The target is CheW from Rhodospirillaceae, an adaptor protein of bacterial chemotaxis. The site is a stretch of valine-rich strands bordered by loops with charged residues.

Target sequence: MTANPAPRSPGSGPPRGLSAAATEVRSTQADTQYVTVGVDREVFALDVACVREVIDPQPFTRLPNMPPSVCGMIDVRHQSVPVFDLRVTFGLSSGEQTEHTRIVVLEVPFGDRAAVLGALTDRVFEVTALDEADIEAPPELGGAWRSPAVAGLGRRKGHLVVVLDIAKVFSLTDLTMASADDIRL

Starting minibinder, 70 residues: MSRFLRRLARRLAAMRRYFREHPFPGDLEELRALKDRVVAGIRDPEIARQAEILFLQARIRVQNDRDARQ

Predicted complex (target, then binder):
């Protein structure tokens, strides 16, 4: 019964509190950068690492039996990409496209590969870090904001921002569809 | 480590200076083509990622500025 005592003397390394010389990159940023988007009256933050491109809407090609959350397919640099309506995905009220409507093309890790899909948004604001992260929910929000798809809440320019865990926004079926190497007609 | 970070910072600064002196294209197709050429020439993955973020910011601004003029 030999305890395993020795392994650690990591604490005897450089003293804590030494603000290192290294760039301290570890400090790291903290400031994850997001693309902020508007959907209905809400603002969502998408990790910029998942965003490939922001494009204008184009005509959708619809296929039989697409789920209600799918607007259709578009061609992005010779790849057929399904576009998901975030209003429907989040159960928000329907709306019409405007001059501000954008498709955010996302790459979402999925198993050993990536799903590529579009997210139809009412508008795209900017690429930014949040002014505040991991804030507590206001009481008026209730329990509806709690979802596996929500990584947290934050604030930007005075507005509440819902940080999404984009990998959990879409169902397994949606991600499977969006990860196909080639979509046959 | 600090050598790596200094090189990263210098290359990003040079890229930002270049684009300050040579504004991003106002045509979204030209902007995307420029991004693809620039990023393809970057060997360091972290520098490439930062460049892609800069181009994404530029694209969003061009799109929003276009809407404001209309």
């Amino acid at each position: 019964m030999t305890a395993n005592p020795a392994p650690r003397s990591p604490g005897s390394g450089p003293p804590r509190g030494l603000s290192a010389a290294a760039t301290e990159v570890r400090s790291t940023q903290a400031d994850t950068q997001y693309v902020t988007v508007g959907v209905d009256r809400e603002v969502f933050a998408l990790d910029v690492a998942c965003v490939r491109e922001v494009i204008d809407p184009q005509p959708f090609t619809r296929l039989p039996n697409m789920p209600p959350s799918v607007c259709g397919m578009i061609d992005v640099r010779h790849q057929s990409v399904p576009v998901f309506d975030l209003r429907v995905t989040f159960g928000l009220s329907s709306g019409e496209q405007t001059e501000h409507t954008r498709i955010v093309v996302l790459e979402v890790p999925f198993g050993d590969r990536a799903a590529v899909l579009g997210a139809l948004t009412d508008r795209v604001f900017e690429v930014t870090a949040l002014d505040e992260a991991d804030i507590e929910a206001p009481p008026e929000l209730g329990g509806a904001w709690r979802s596996p798809a929500v990584a947290g809440l934050g604030r930007r320019k005075g507005h509440l921002v819902v940080v999404l865990d984009i990998a959990k926004v879409f169902s397994l079926t949606d991600l499977t569809m969006a990860s196909a190497d080639d979509i046959r007609l | 480590m600090s050598r790596f970070l200094r090189r990263l910072a210098r290359r990003l600064a040079a890229m930002r200076r270049y684009f300050r002196e040579h504004p991003f294209p106002g045509d979204l197709e030209e902007l995307r083509a420029l991004k693809d050429r620039v990023v393809a020439g970057i060997r360091d993955p972290e520098i490439a990622r930062q460049a892609e973020i800069l181009f994404l910011q530029a694209r969003i601004r061009v799109q929003n500025d276009r809407d404001a003029r209309q």

All structures and outcomes here are computed, not measured. Each round makes substitutions in the template, meaning the best binder so far.

Problem: Is the L56->N + I60->L variant going to bind worse? Both positions lie on binder helix 3, where L56 rests on target V51, E53, V54 and V127, and I60 on target V54, V124 and E126.

Solution: Yes, it is predicted to bind far worse, and the template stays. No reliable pose emerges. Polar asparagine probably suits the valine patch poorly, though the changed shape at 60 may also matter.

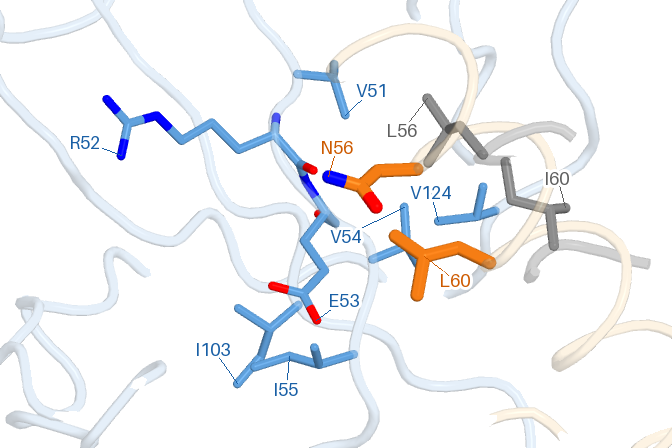
L56->N + I60->L overlaid on the template's pose near target V51, V54 and V124, with old side chains gray, new ones orange and target residues blue. Each close-up shows one of several predicted models, with close polar atoms joined by dashes; the text counts only contacts that most of the models share.

Problem: Is L56->D + R59->N a poorer binder than the template? L56 covers the valine patch, while R59, a turn along the helix, hydrogen-bonds to the backbone of target V54.

Solution: Yes, a far poorer one by prediction, so it is dropped. It cannot be placed with confidence. Burying a charge among valines is likely costly, and asparagine may be too short to reach that backbone.

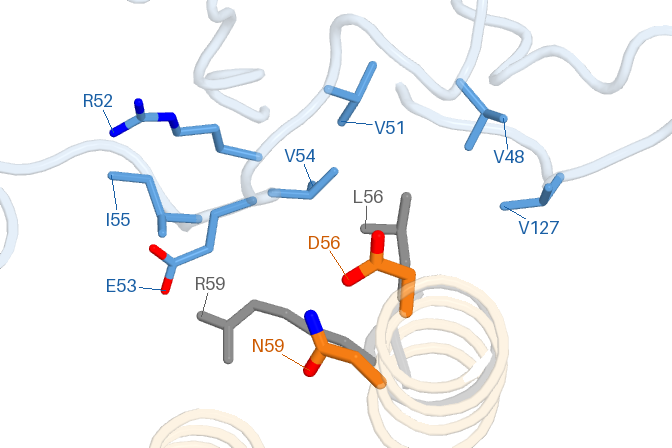
L56->D + R59->N overlaid on the template's pose near target V51, V54 and V127.

Problem: Characterise the effect of L28->F + R59->Y. L28, on binder helix 2, only grazes target D56, and R59 bonds to the target V54 backbone.

Solution: Unfavourable: predicted binding suffers greatly, and neither is kept. With no dependable pose, one can only suspect crowding by the rings or loss of arginine's hydrogen bond.

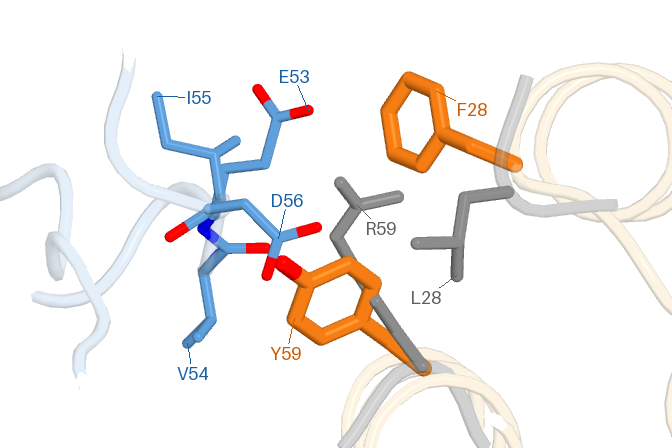
L28->F + R59->Y overlaid on the template's pose near target V54, I55 and D56.

Problem: What does Q63->E + N64->E do to binding? On binder helix 3, both residues hydrogen-bond to target R102, Q63 through its own backbone. Q63 also bonds to the target backbone at V54, and N64 at V124 and F125.

Solution: Nothing notable; computed binding holds steady, and the template stays. The binder adopts a different pose, with E63 salt-bridging target R102 and E64 brushing target F125. The new charge pair may offset the lost hydrogen bonds.

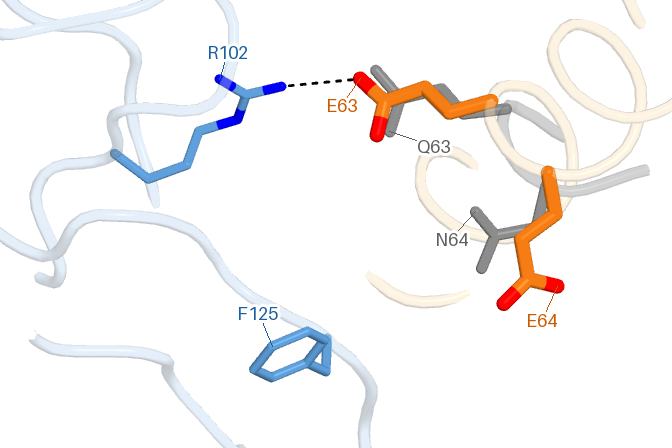
Q63->E + N64->E near target R102 and F125, with the old binder overlaid on the new pose.

Problem: If the template acquires R32->N + R59->M, which way does binding move? R32, on binder helix 2, lies near the similarly positive target R77, and R59 bonds to target V54.

Solution: Downward, the prediction says, so the pair is set aside. The pose is uncertain. Methionine's side chain cannot donate a hydrogen bond, which may outweigh any relief of repulsion at 32.

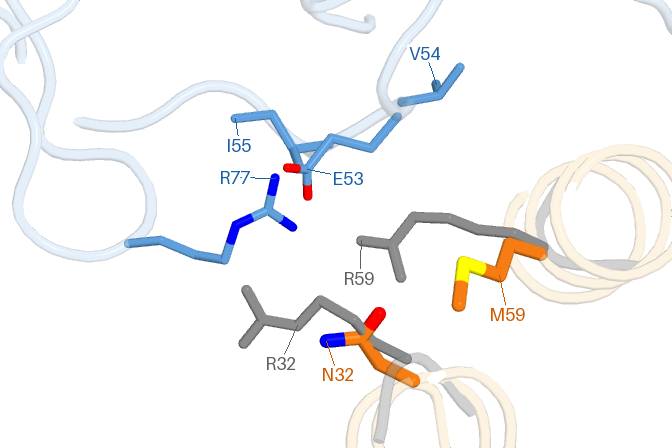
R32->N + R59->M with target E53, V54, I55 and R77.

Problem: Is F24->S + I53->P a gain or a loss? F24, in a binder loop, has no lasting target contact, while I53, on helix 3, leans on target V48.

Solution: A large predicted gain, and this becomes the template. S24 stays off the interface, and P53 still meets target V48. Binder Q57 gains a hydrogen bond to the target V127 backbone, while binder L5 leaves target V25 and binder K35 leaves target R77. Proline may bend the helix into a better fit, but neither substitution is tested alone.

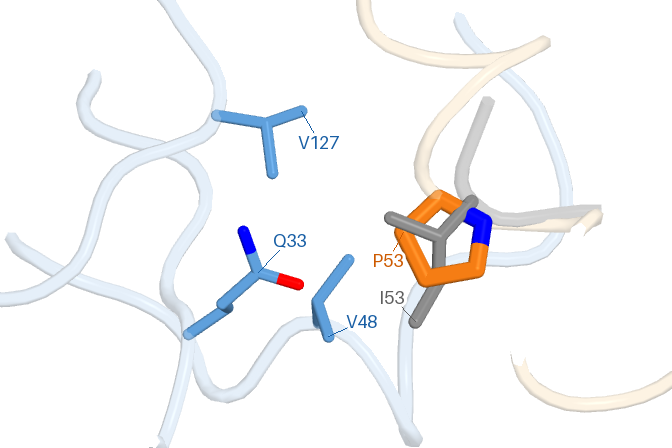
I53->P with target Q33, V48 and V127.

Problem: Is the Y18->R + K35->R variant going to bind worse? These residues, on binder helices 1 and 2, make no steady target contact in the template.

Solution: No, it is predicted to bind better, and both carry forward. R18 finds no steady partner, and R35 approaches the like-charged target R77. Binder N64 gains a hydrogen bond to target R102 and loses one to target F125. These contacts do not clearly explain the improvement.

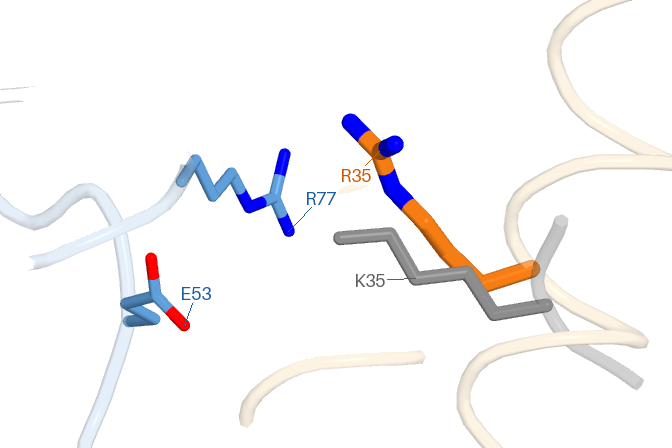
K35->R with target E53 and R77.

Problem: Is R66->H + D67->E a poorer binder than the template? Late in binder helix 3, R66 salt-bridges target D56 close to target R102, while D67 salt-bridges that arginine and touches target E99.

Solution: Yes, far poorer as modelled, so it is dropped. H66 has no steady contact; E67 keeps the bridge and adds a hydrogen bond to target H100. Binder Q63 no longer packs against target R102, and N64 loses its bond to it. Losing the bridge to target D56 is a plausible cause.

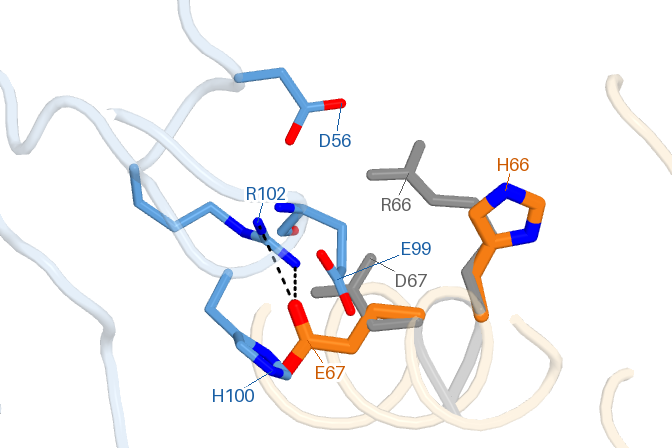
R66->H + D67->E with target D56, E99, H100 and R102.

Problem: Characterise the effect of L56->E + D67->T. L56 now lies against target V51, E53 and V127, and D67 against target E99 and R102.

Solution: Strongly unfavourable for predicted binding; the template stands. No trustworthy pose results. Glutamate probably fits badly among valines and beside acidic target E53, and threonine cannot form a salt bridge.

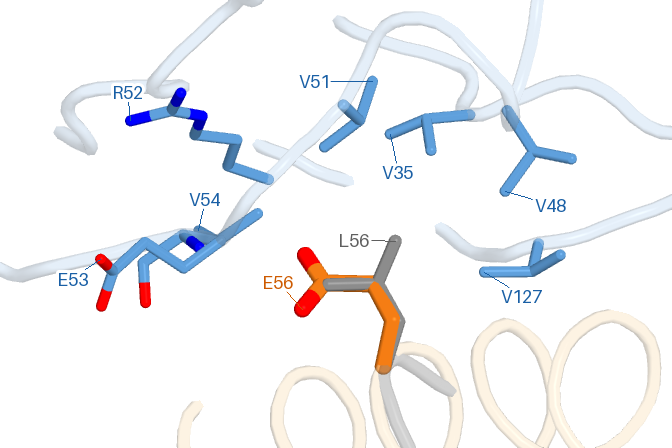
L56->E overlaid on the template's pose near target V51, E53 and V127.

Problem: What does L34->F + Q63->M do to binding? L34, on binder helix 2, has no stable target contact, while Q63 hydrogen-bonds to target V54 and R102.

Solution: It strengthens predicted binding, giving a new template. F34 stays clear of the target. M63 stretches across target V54, I55, D56 and R102, and binder L56 regains target V54. Broader packing may more than repay the lost bonds, although F34 could help indirectly.

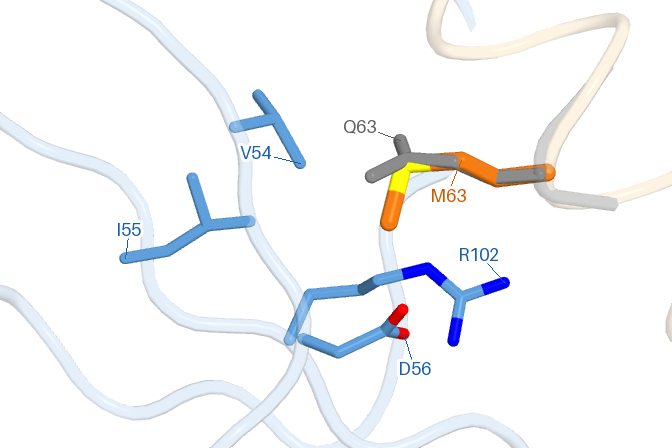
Q63->M with target V54, I55, D56 and R102.

Problem: Suppose the template acquires V39->I + A40->R, at helix 2 positions without steady target contacts. Where does binding go?

Solution: Probably nowhere; the prediction stays flat and the template is retained. Neither new residue engages the target, which likely explains the indifference.

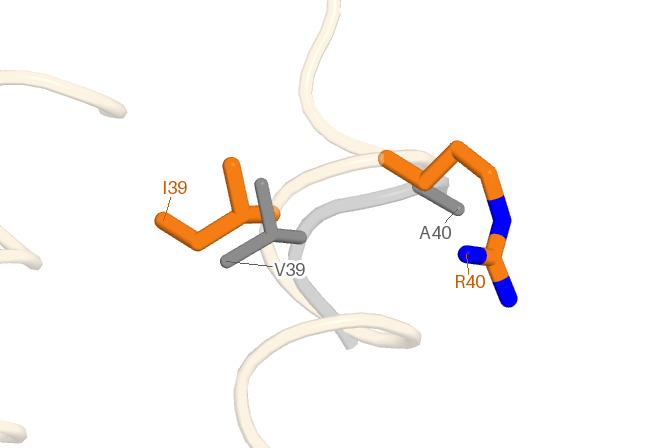
V39->I + A40->R, with no target residue near enough to draw.

Problem: Is P53->L + M63->Q a gain or a loss? P53 touches target V48, and M63 spans target V54, I55, D56 and R102.

Solution: A large predicted loss, so neither is kept. L53 still touches target V48, and Q63 recovers its hydrogen bonds. Binder D67 and Q70 add loop contacts, but I60 loses target E126 and N64 its bond to target R102. Proline, methionine or both seem to seat the helix better.

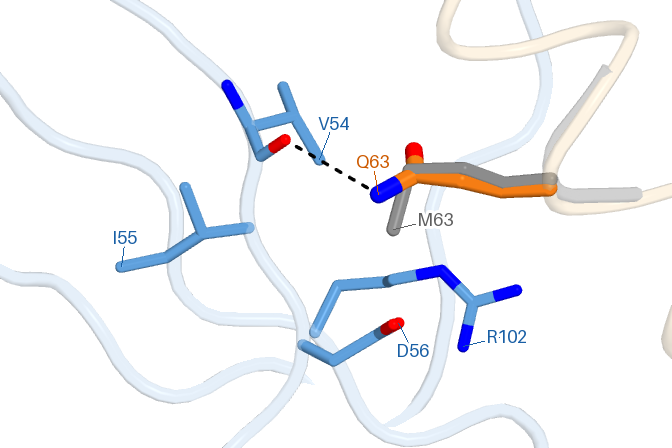
M63->Q with target V54, I55, D56 and R102.

Problem: Is the L56->R + D67->M variant going to bind worse? L56 sits on the target's valine patch, and D67 pairs with target R102.

Solution: Yes, it is expected to bind far worse, and is discarded. Its placement is unresolved. The patch appears no more welcoming to positive charge than to negative, and methionine gives up the salt bridge.

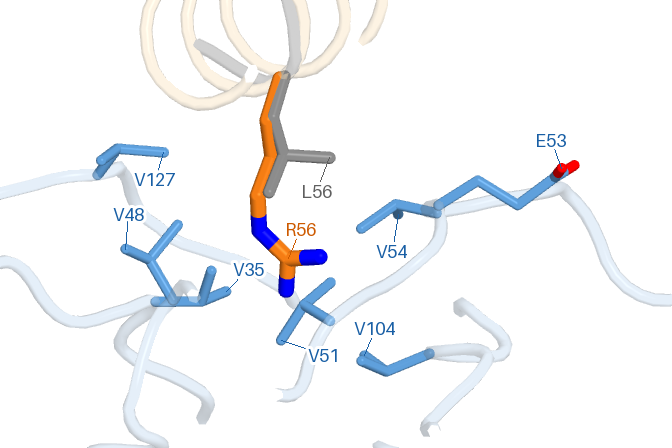
L56->R overlaid on the template's pose near target V51, V54 and V127.

Problem: Is R35->Y + P53->L a poorer binder than the template? R35 lies near target R77, and P53 on target V48.

Solution: Yes, much poorer by prediction; the template stays. The pose shifts, with Y35 skimming target R8 and L53 meeting target Q33 and V48. Binder L56 loses target E53 and V54, and Q57 its bond to target V127. Two setbacks sharing P53->L suggest that proline matters, without isolating it.

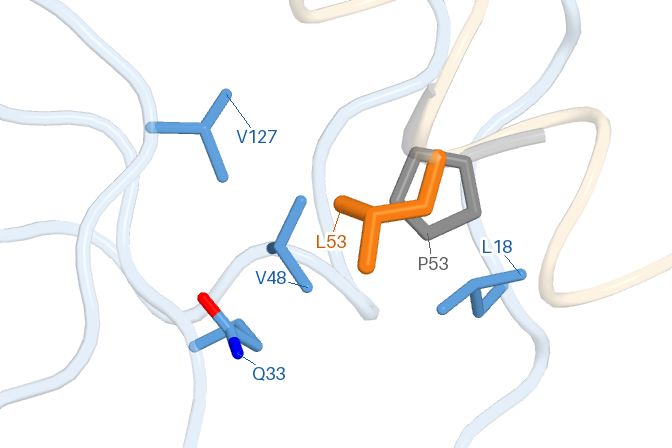
P53->L near target Q33, V48 and V127, with the old binder overlaid on the new pose.

Problem: Characterise the effect of M63->D + R66->Q. M63 covers target V54, I55, D56 and R102, and R66 pairs with target D56.

Solution: Unfavourable: modelled binding falls sharply, and the pair is dropped. D63 salt-bridges target R102 but lacks methionine's packing, Q66 has no steady partner, and binder N64 loses its bonds to target R102 and V124. The new bridge apparently cannot cover these losses.

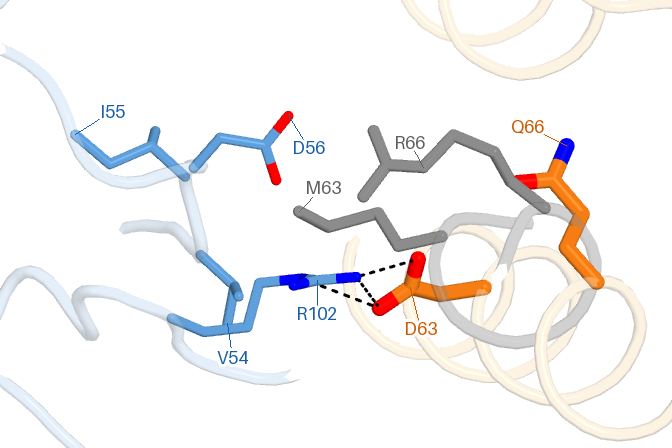
M63->D + R66->Q with target V54, I55, D56 and R102.

The best design carries Y18->R + F24->S + L34->F + K35->R + I53->P + Q63->M. It has a confidently modelled interface and is predicted to bind far better than the start.

Final sequence: MSRFLRRLARRLAAMRRRFREHPSPGDLEELRAFRDRVVAGIRDPEIARQAEPLFLQARIRVMNDRDARQ

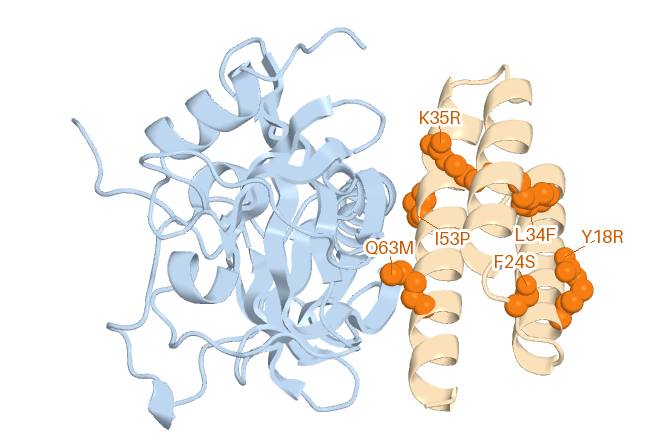
The final complex, with the target pale blue, the binder pale orange and side chains that differ from the start as orange spheres.

The predictions favour an interface carried by binder helix 3. Its centre is hydrophobic, with L56 and I60 on the target's valines, flanked by proline at 53 and flexible, nonpolar methionine at 63. Binder Q57, R59 and N64 supply hydrogen bonds to the target backbone, while positive R66 and negative D67 pair with target D56 and R102, respectively.

Because substitutions come in pairs, each single-position preference is an inference. With that caution, the predictions favour avoiding polar or charged residues at binder position 56, leucine at 53, and replacement of the arginines at 59 and 66.